Researcher: The target is the head-to-tail stopper: MAELIDEEFADWMEPVHVRTRVGEGAWGSTYSDEVEVTCNWAFANRVAQSSDGSTITSSTQITAGARYRSTFTEGSLVTLPDDPHEYKVIEVRTWPGADSQVEVFLV

The starting binder is a nanobody: EVQLVESGGGLVQPGRSLTLSCAASGSFNSYQIMGWYRQAPGKQRELVAAIRAGRTKYADSVKGRFTISRDNAKNSIYLQMNSLRPEDTALYYCARFLSLGYSPPYWGQGTQVTVSS

How does it sit on the target?

Modeller: It has no reliable placement. Every structure and outcome here is a computed view of the interface, not a measurement. Residues are numbered sequentially along each chain, not by an antibody scheme.

Researcher: The first trial changes the binder with T56I in CDR2, plus F97L and Y102F in CDR3. None of the old residues has assignable contacts. Is the combination deleterious to binding?

Modeller: No, it is predicted to be neutral. The pose remains uncertain, so contacts explain nothing here. The starting design stays as the template, the best design so far, on which each trial builds.

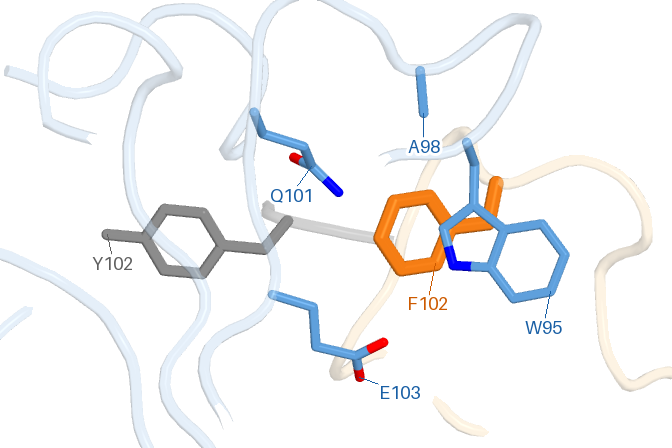
Y102F near target W95, A98 and Q101, with the old binder laid onto the new pose, the old side chain gray, the new one orange and target residues blue. Throughout, dashed lines are the polar contacts of just the one model drawn; a bond that most other predictions lack is treated as absent in the text.

Researcher: Say whether Y31I in CDR1, A50S in CDR2, and L100W and S103T in CDR3 raise binding, again starting without defined contacts.

Modeller: They don't; they lower predicted binding. Neither design settles into a pose, leaving the cause unclear.

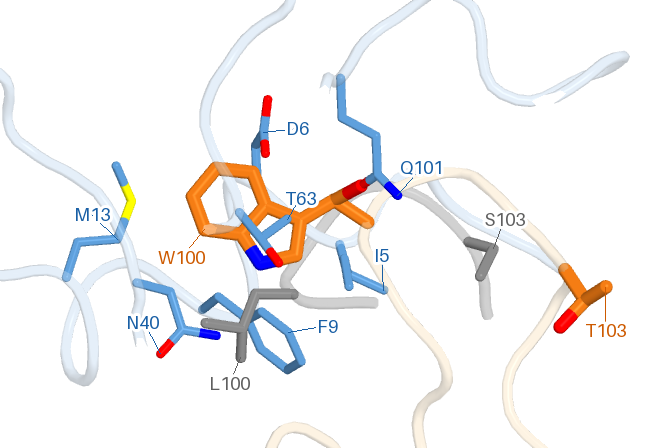
L100W and S103T near target F9, T63 and Q101, with the old binder laid onto the new pose.

Researcher: Does R52Q, replacing a CDR2 arginine with no assignable partners, impair binding?

Modeller: No, it improves predicted binding and enters the template. A defined pose appears, with binder Q52 against target W12 and A42, hydrogen bonding to target N40. A neutral amide probably suits this partly hydrophobic spot better than a longer, charged side chain.

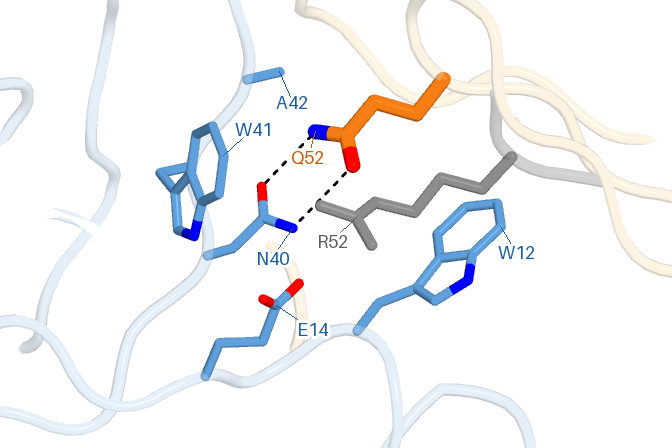
R52Q with target W12, N40 and A42.

Researcher: Binder S103 has no consistent target contact. Is S103R deleterious?

Modeller: No, it is computed to be neutral, and is not kept. The arginine only grazes target G97. Binder S99 loses packing with target Q101, and binder Y102 loses contacts with target A64 and S100, apparently at little net cost.

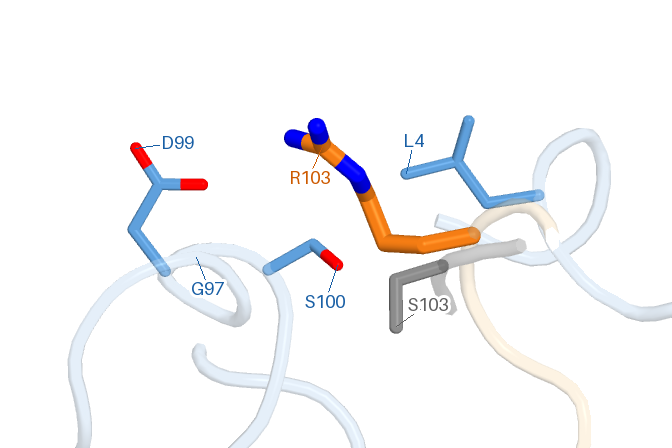
S103R with target G97, D99 and S100.

Researcher: Next come S30D, R55K, T56M and S99P. In CDR1, S30 brushes target A44. In CDR2, T56 brushes target W12, while R55 lies against it, forms a salt bridge with target E14 and hydrogen bonds to target W41's backbone. In CDR3, S99 packs against and hydrogen bonds to target Q101. Say whether these raise binding.

Modeller: They do in the prediction, and all four are kept. Binder K55 preserves the arginine's interactions, while D30 and M56 touch only lightly. Binder P99 meets target T63. Binder L100 trades target F9 and N40 for T63 and A64, and binder Y31 gains target R46. Proline may brace CDR3 favorably, but no mutation can be credited alone.

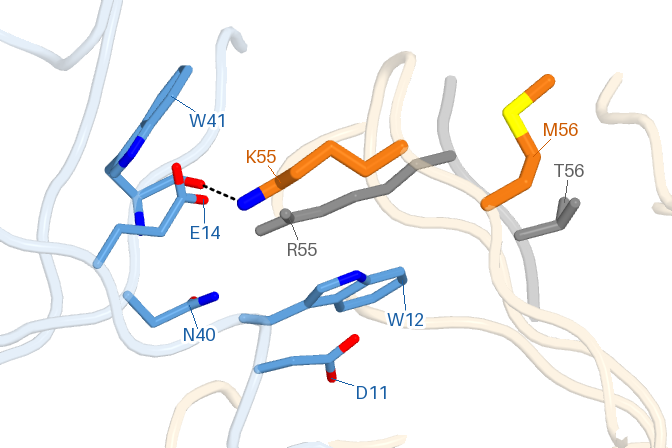
R55K and T56M with target W12, E14 and W41.

Researcher: Binder D30 lightly touches target F43 and A44. Does D30Y impair binding?

Modeller: Yes, predicted binding is impaired. Tyrosine rests against target A44 and hydrogen bonds to target N45's backbone, so the added contacts don't explain the decline.

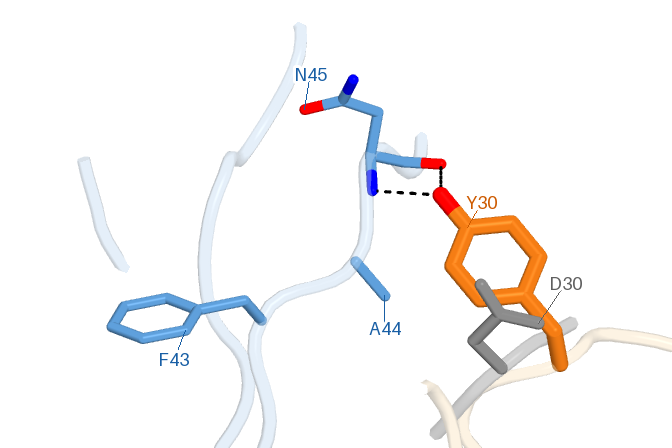
D30Y near target F43, A44 and N45, with the old binder laid onto the new pose.

Researcher: In CDR1, I33 packs against target F9 and W12. In CDR3, L98 grazes target I5, and Y102 meets target A98 and Q101. Are I33A, L98N and Y102F together deleterious?

Modeller: Yes, they are predicted to be. Binder N98 hydrogen bonds to target Q101 and binder F102 moves to target E3, G65 and S100, but binder A33 hardly reaches target W12. Losing isoleucine's cover over two aromatic rings may outweigh the gains.

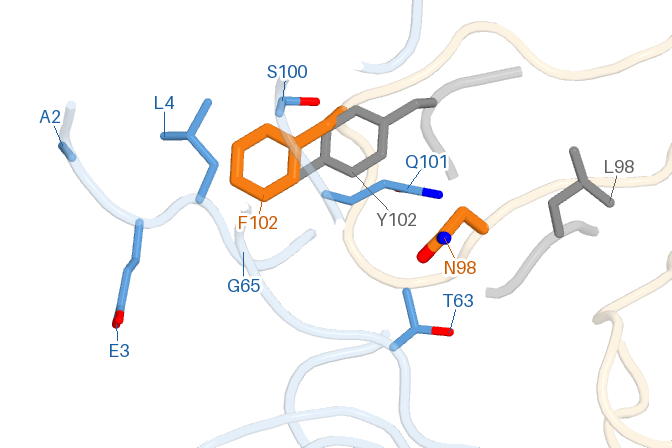
Y102F and L98N with target E3, G65, S100 and Q101.

Researcher: Binder Y31 contacts target R46, Q61 and E103 and hydrogen bonds to target T63. CDR2's I51 and M56 skim target W12, and binder L100 nestles among target L4, M13, T63, A64 and Q101. Say whether Y31K, I51W, M56L and L100I raise binding.

Modeller: They don't; predicted binding falls steeply. Binder K31 bonds to target Q61's backbone instead of T63, and binder I100 no longer packs against target L4, T63 or Q101. Binder W51 and L56 still only skim target W12. Disruption around target T63 is one possible cause among four changes.

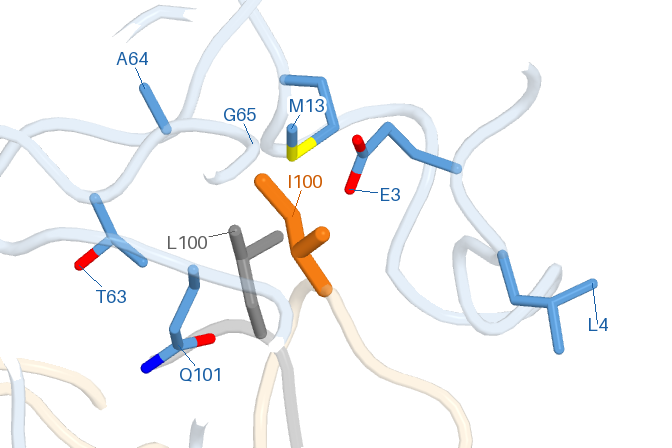
L100I with target E3, M13, T63, A64 and G65.

Researcher: Binder A50 rests on target F9, with binder L98 and L100 placed as before. Do A50Y, L98F and L100S impair binding?

Modeller: Yes, modelled binding is severely impaired. Binder Y50 meets target F9 and W12 and bonds to target E8's backbone, while binder K57 loses its hold on target E8 and F9. Binder F98 has no steady partner, and binder S100 makes only faint contacts. Tyrosine may displace the lysine while serine leaves leucine's space underfilled.

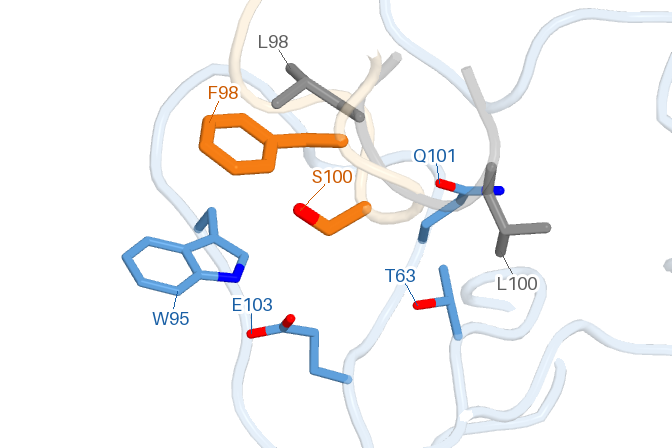
L100S and L98F near target T63, W95 and Q101, with the old binder laid onto the new pose.

Researcher: Now N29S, D30S, I33A and Y102F. CDR1's N29 grazes target R46, and the others sit as described. Is this set deleterious?

Modeller: Yes, the prediction is for weaker binding. Binder S29 packs against target R46 and binder S30 remains peripheral. Binder F102 keeps target Q101 but loses A98, and binder A33 again gives up packing on the aromatic rings, a plausible shared cause.

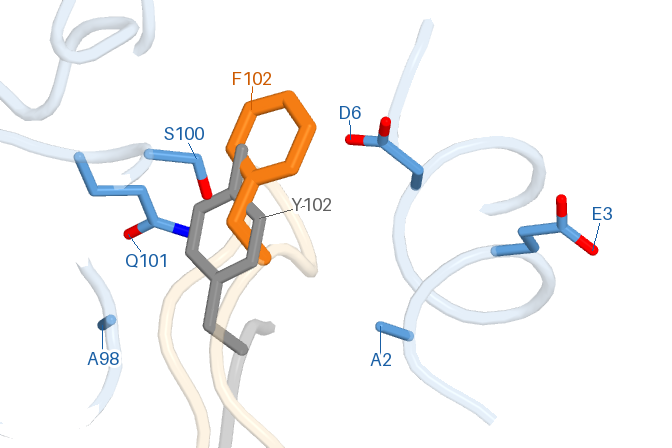
Y102F with target A98, S100 and Q101.

Researcher: Binder Q52 lies against target W12 and A42 and bonds to target N40. Say whether Q52M raises binding.

Modeller: It doesn't; it greatly lowers predicted binding, and the pose becomes uncertain. Methionine is similar in size but lacks the amide, suggesting that the hydrogen bond helps anchor the binder.

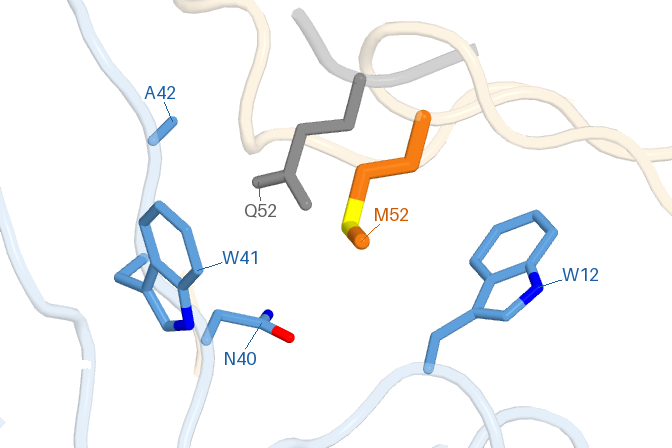
Q52M with target W12, N40 and A42.

Researcher: Binder P99 rests on target T63, with binder I33 still on target F9 and W12, and binder Y102 on target A98 and Q101. Do I33A, P99N and Y102F impair binding?

Modeller: Yes, computed binding is impaired, and the pose shifts. Binder A33 loses steady contact, binder N99 makes a backbone hydrogen bond to target Q101, and binder F102 moves to target A2, L4 and M13. Several contacts with target T63 disappear. Every trial containing I33A has fared worse, but each also contains Y102F, so their effects cannot be separated.

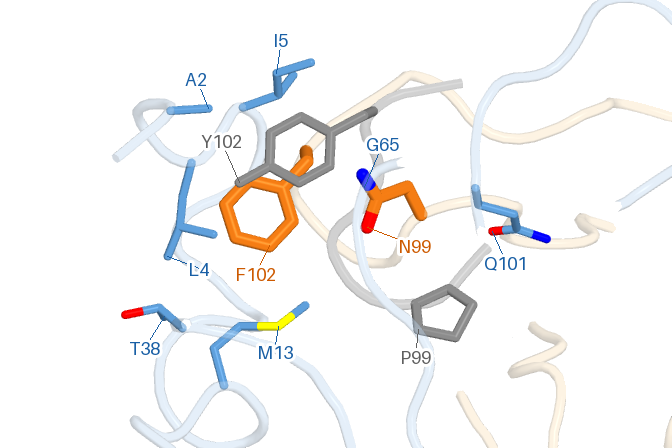
Y102F and P99N near target L4, M13 and Q101, with the old binder laid onto the new pose.

Researcher: Consider Y31V, A53G and S103R. Binder Y31 contacts target R46, Q61, T63 and E103, CDR2's A53 brushes target A42 and F43, and binder S103 has no steady partner. Are these deleterious?

Modeller: No, they are predicted to be highly advantageous, and all enter the template. Binder G53 forms a backbone-to-backbone hydrogen bond with target F43, while binder V31 packs only against target Q61. Binder K55 gains packing with target W41, and binder F97 with target D6. Glycine may let CDR2 approach the target strand, though valine could also contribute. Binder R103, neutral alone earlier, makes no steady contact.

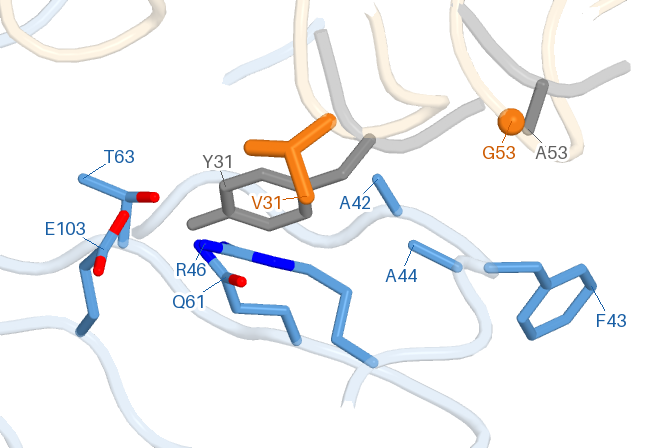
Y31V and A53G with target A42, F43 and Q61.

Researcher: Binder Y102 now leans on target A98. Say whether Y102Q raises binding.

Modeller: It doesn't; expected binding drops. Glutamine finds no lasting partner, suggesting that the ring supplies useful packing that a flexible polar chain cannot.

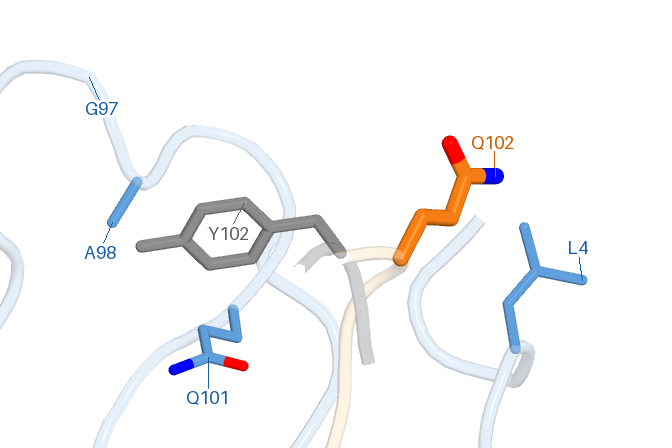
Y102Q with target G97, A98 and Q101.

Researcher: Binder L100 now packs against target T63 and Q101. Does L100Q impair binding?

Modeller: Yes, predicted binding is greatly impaired. Glutamine only brushes target T63, W95 and Q101. Farther away, binder G53 loses its bond to target F43, and binder framework residue L47 leaves target F9. This single mutation suggests that leucine's hydrophobic packing steadies the wider interface.

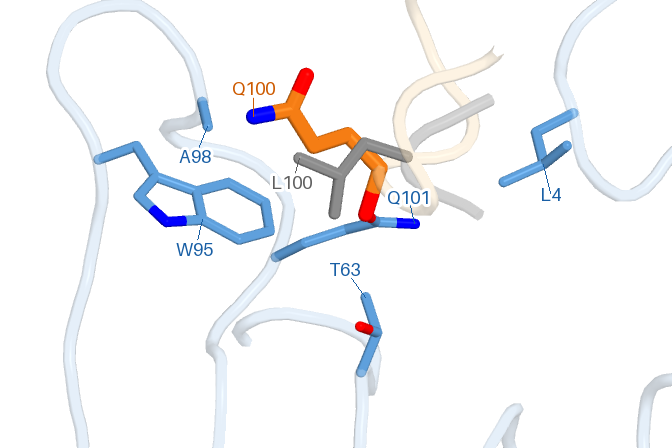
L100Q with target T63, W95 and Q101.

Researcher: Next are G54F, K55R, P99G and Y102V. In CDR2, G54 skims target W41 and F43, and K55 engages target W12, E14 and W41. Binder P99 meets target N40 and T63, and binder Y102 meets target A98. Is the combination deleterious?

Modeller: Yes, it is modelled as deleterious. Binder F54 packs against target W41 and binder R55 keeps the salt bridge, but binder G99 and V102 touch only lightly, and the backbone bond to target F43 is lost. Removing flexibility from CDR2 while adding it to CDR3 may unsettle both loops.

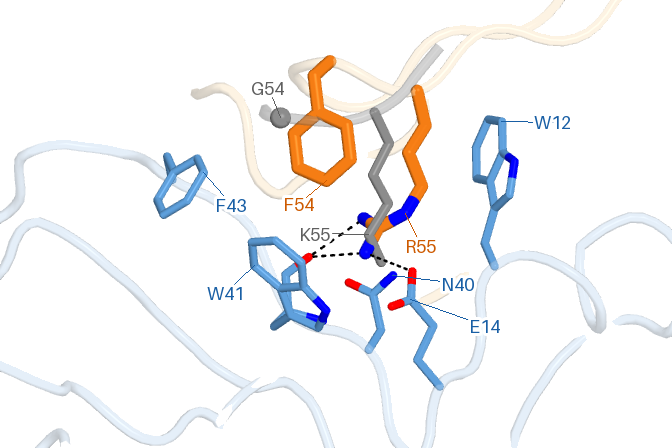
K55R and G54F with target W12, E14, W41 and F43.

Researcher: Binder D30 now rests on target A44, while binder Q52, G54 and L100 keep the contacts last described. Say whether D30P, Q52G, G54P and L100P raise binding.

Modeller: They don't; predicted binding falls sharply, and no reliable pose remains. The glutamine and leucine were each sensitive to replacement alone, and three prolines may also distort the loops.

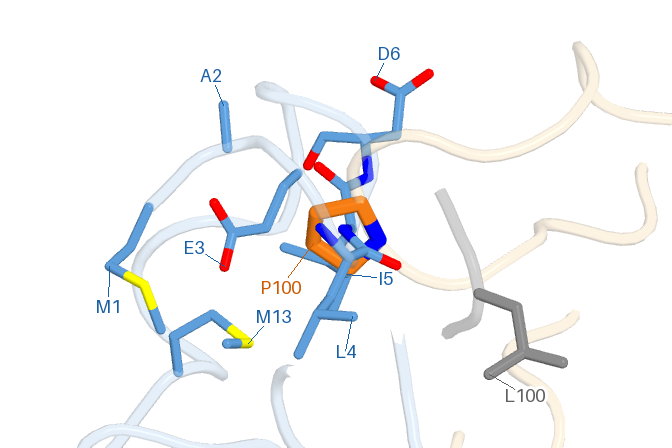
L100P near target L4, I5 and M13, with the variant laid onto the earlier design's pose.

Researcher: Binder G53 pairs its backbone with that of target F43. Does G53E impair binding?

Modeller: Yes, severely, according to the prediction. Glutamate hydrogen bonds to target F43's backbone, but the backbone pairing is gone. Binder D30, L47 and Q52 lose packing with target A44, F9 and A42, respectively. Alanine also lacked that pairing, so a side chain here probably obstructs close approach.

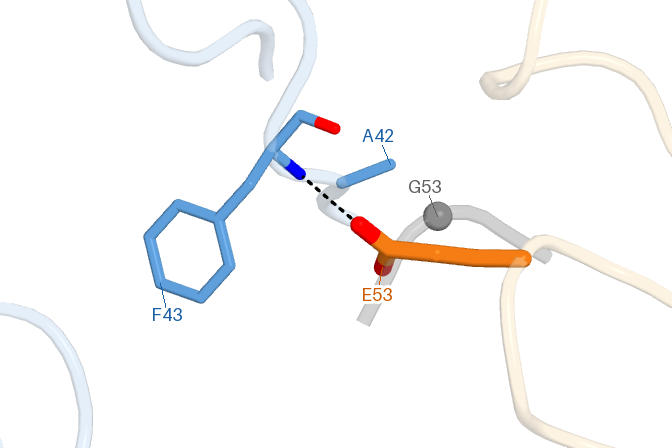
G53E with target A42 and F43.

Researcher: Which design is best overall?

Modeller: The template carrying S30D, Y31V, R52Q, A53G, R55K, T56M, S99P and S103R, which has a confidently modelled interface and far better predicted binding than the start: EVQLVESGGGLVQPGRSLTLSCAASGSFNDVQIMGWYRQAPGKQRELVAAIQGGKMKYADSVKGRFTISRDNAKNSIYLQMNSLRPEDTALYYCARFLPLGYRPPYWGQGTQVTVSS

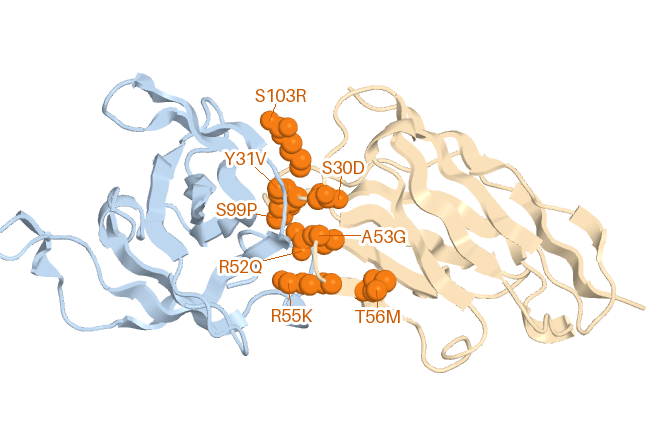
The final complex, with the target pale blue, the binder pale orange and side chains that differ from the start as orange spheres.

Researcher: What does this target want from a binder?

Modeller: The predictions favor CDR2 lying close along target N40 to F43. That calls for an amide at binder Q52 to bond with target N40, and no side chain at binder G53. Binder position 55 supplies a positive charge for target E14, as binder K57 does for target D11. Binder I33, L47, A50 and F97 provide nonpolar cover around target F9, with I33 also reaching target W12, though no trial isolates their contributions.

In CDR3, the predictions favor leucine at 100 against target T63 and Q101, and tyrosine at 102 against target A98. Binder P99 and V31 are supported only as parts of combinations. The predictions argue against arginine or methionine at binder position 52, glutamate at 53, tyrosine at 30, and glutamine at 100 or 102. Bulk at 50 and alanine at 33 are also suspect, and an added contact alone is no assurance of better predicted binding.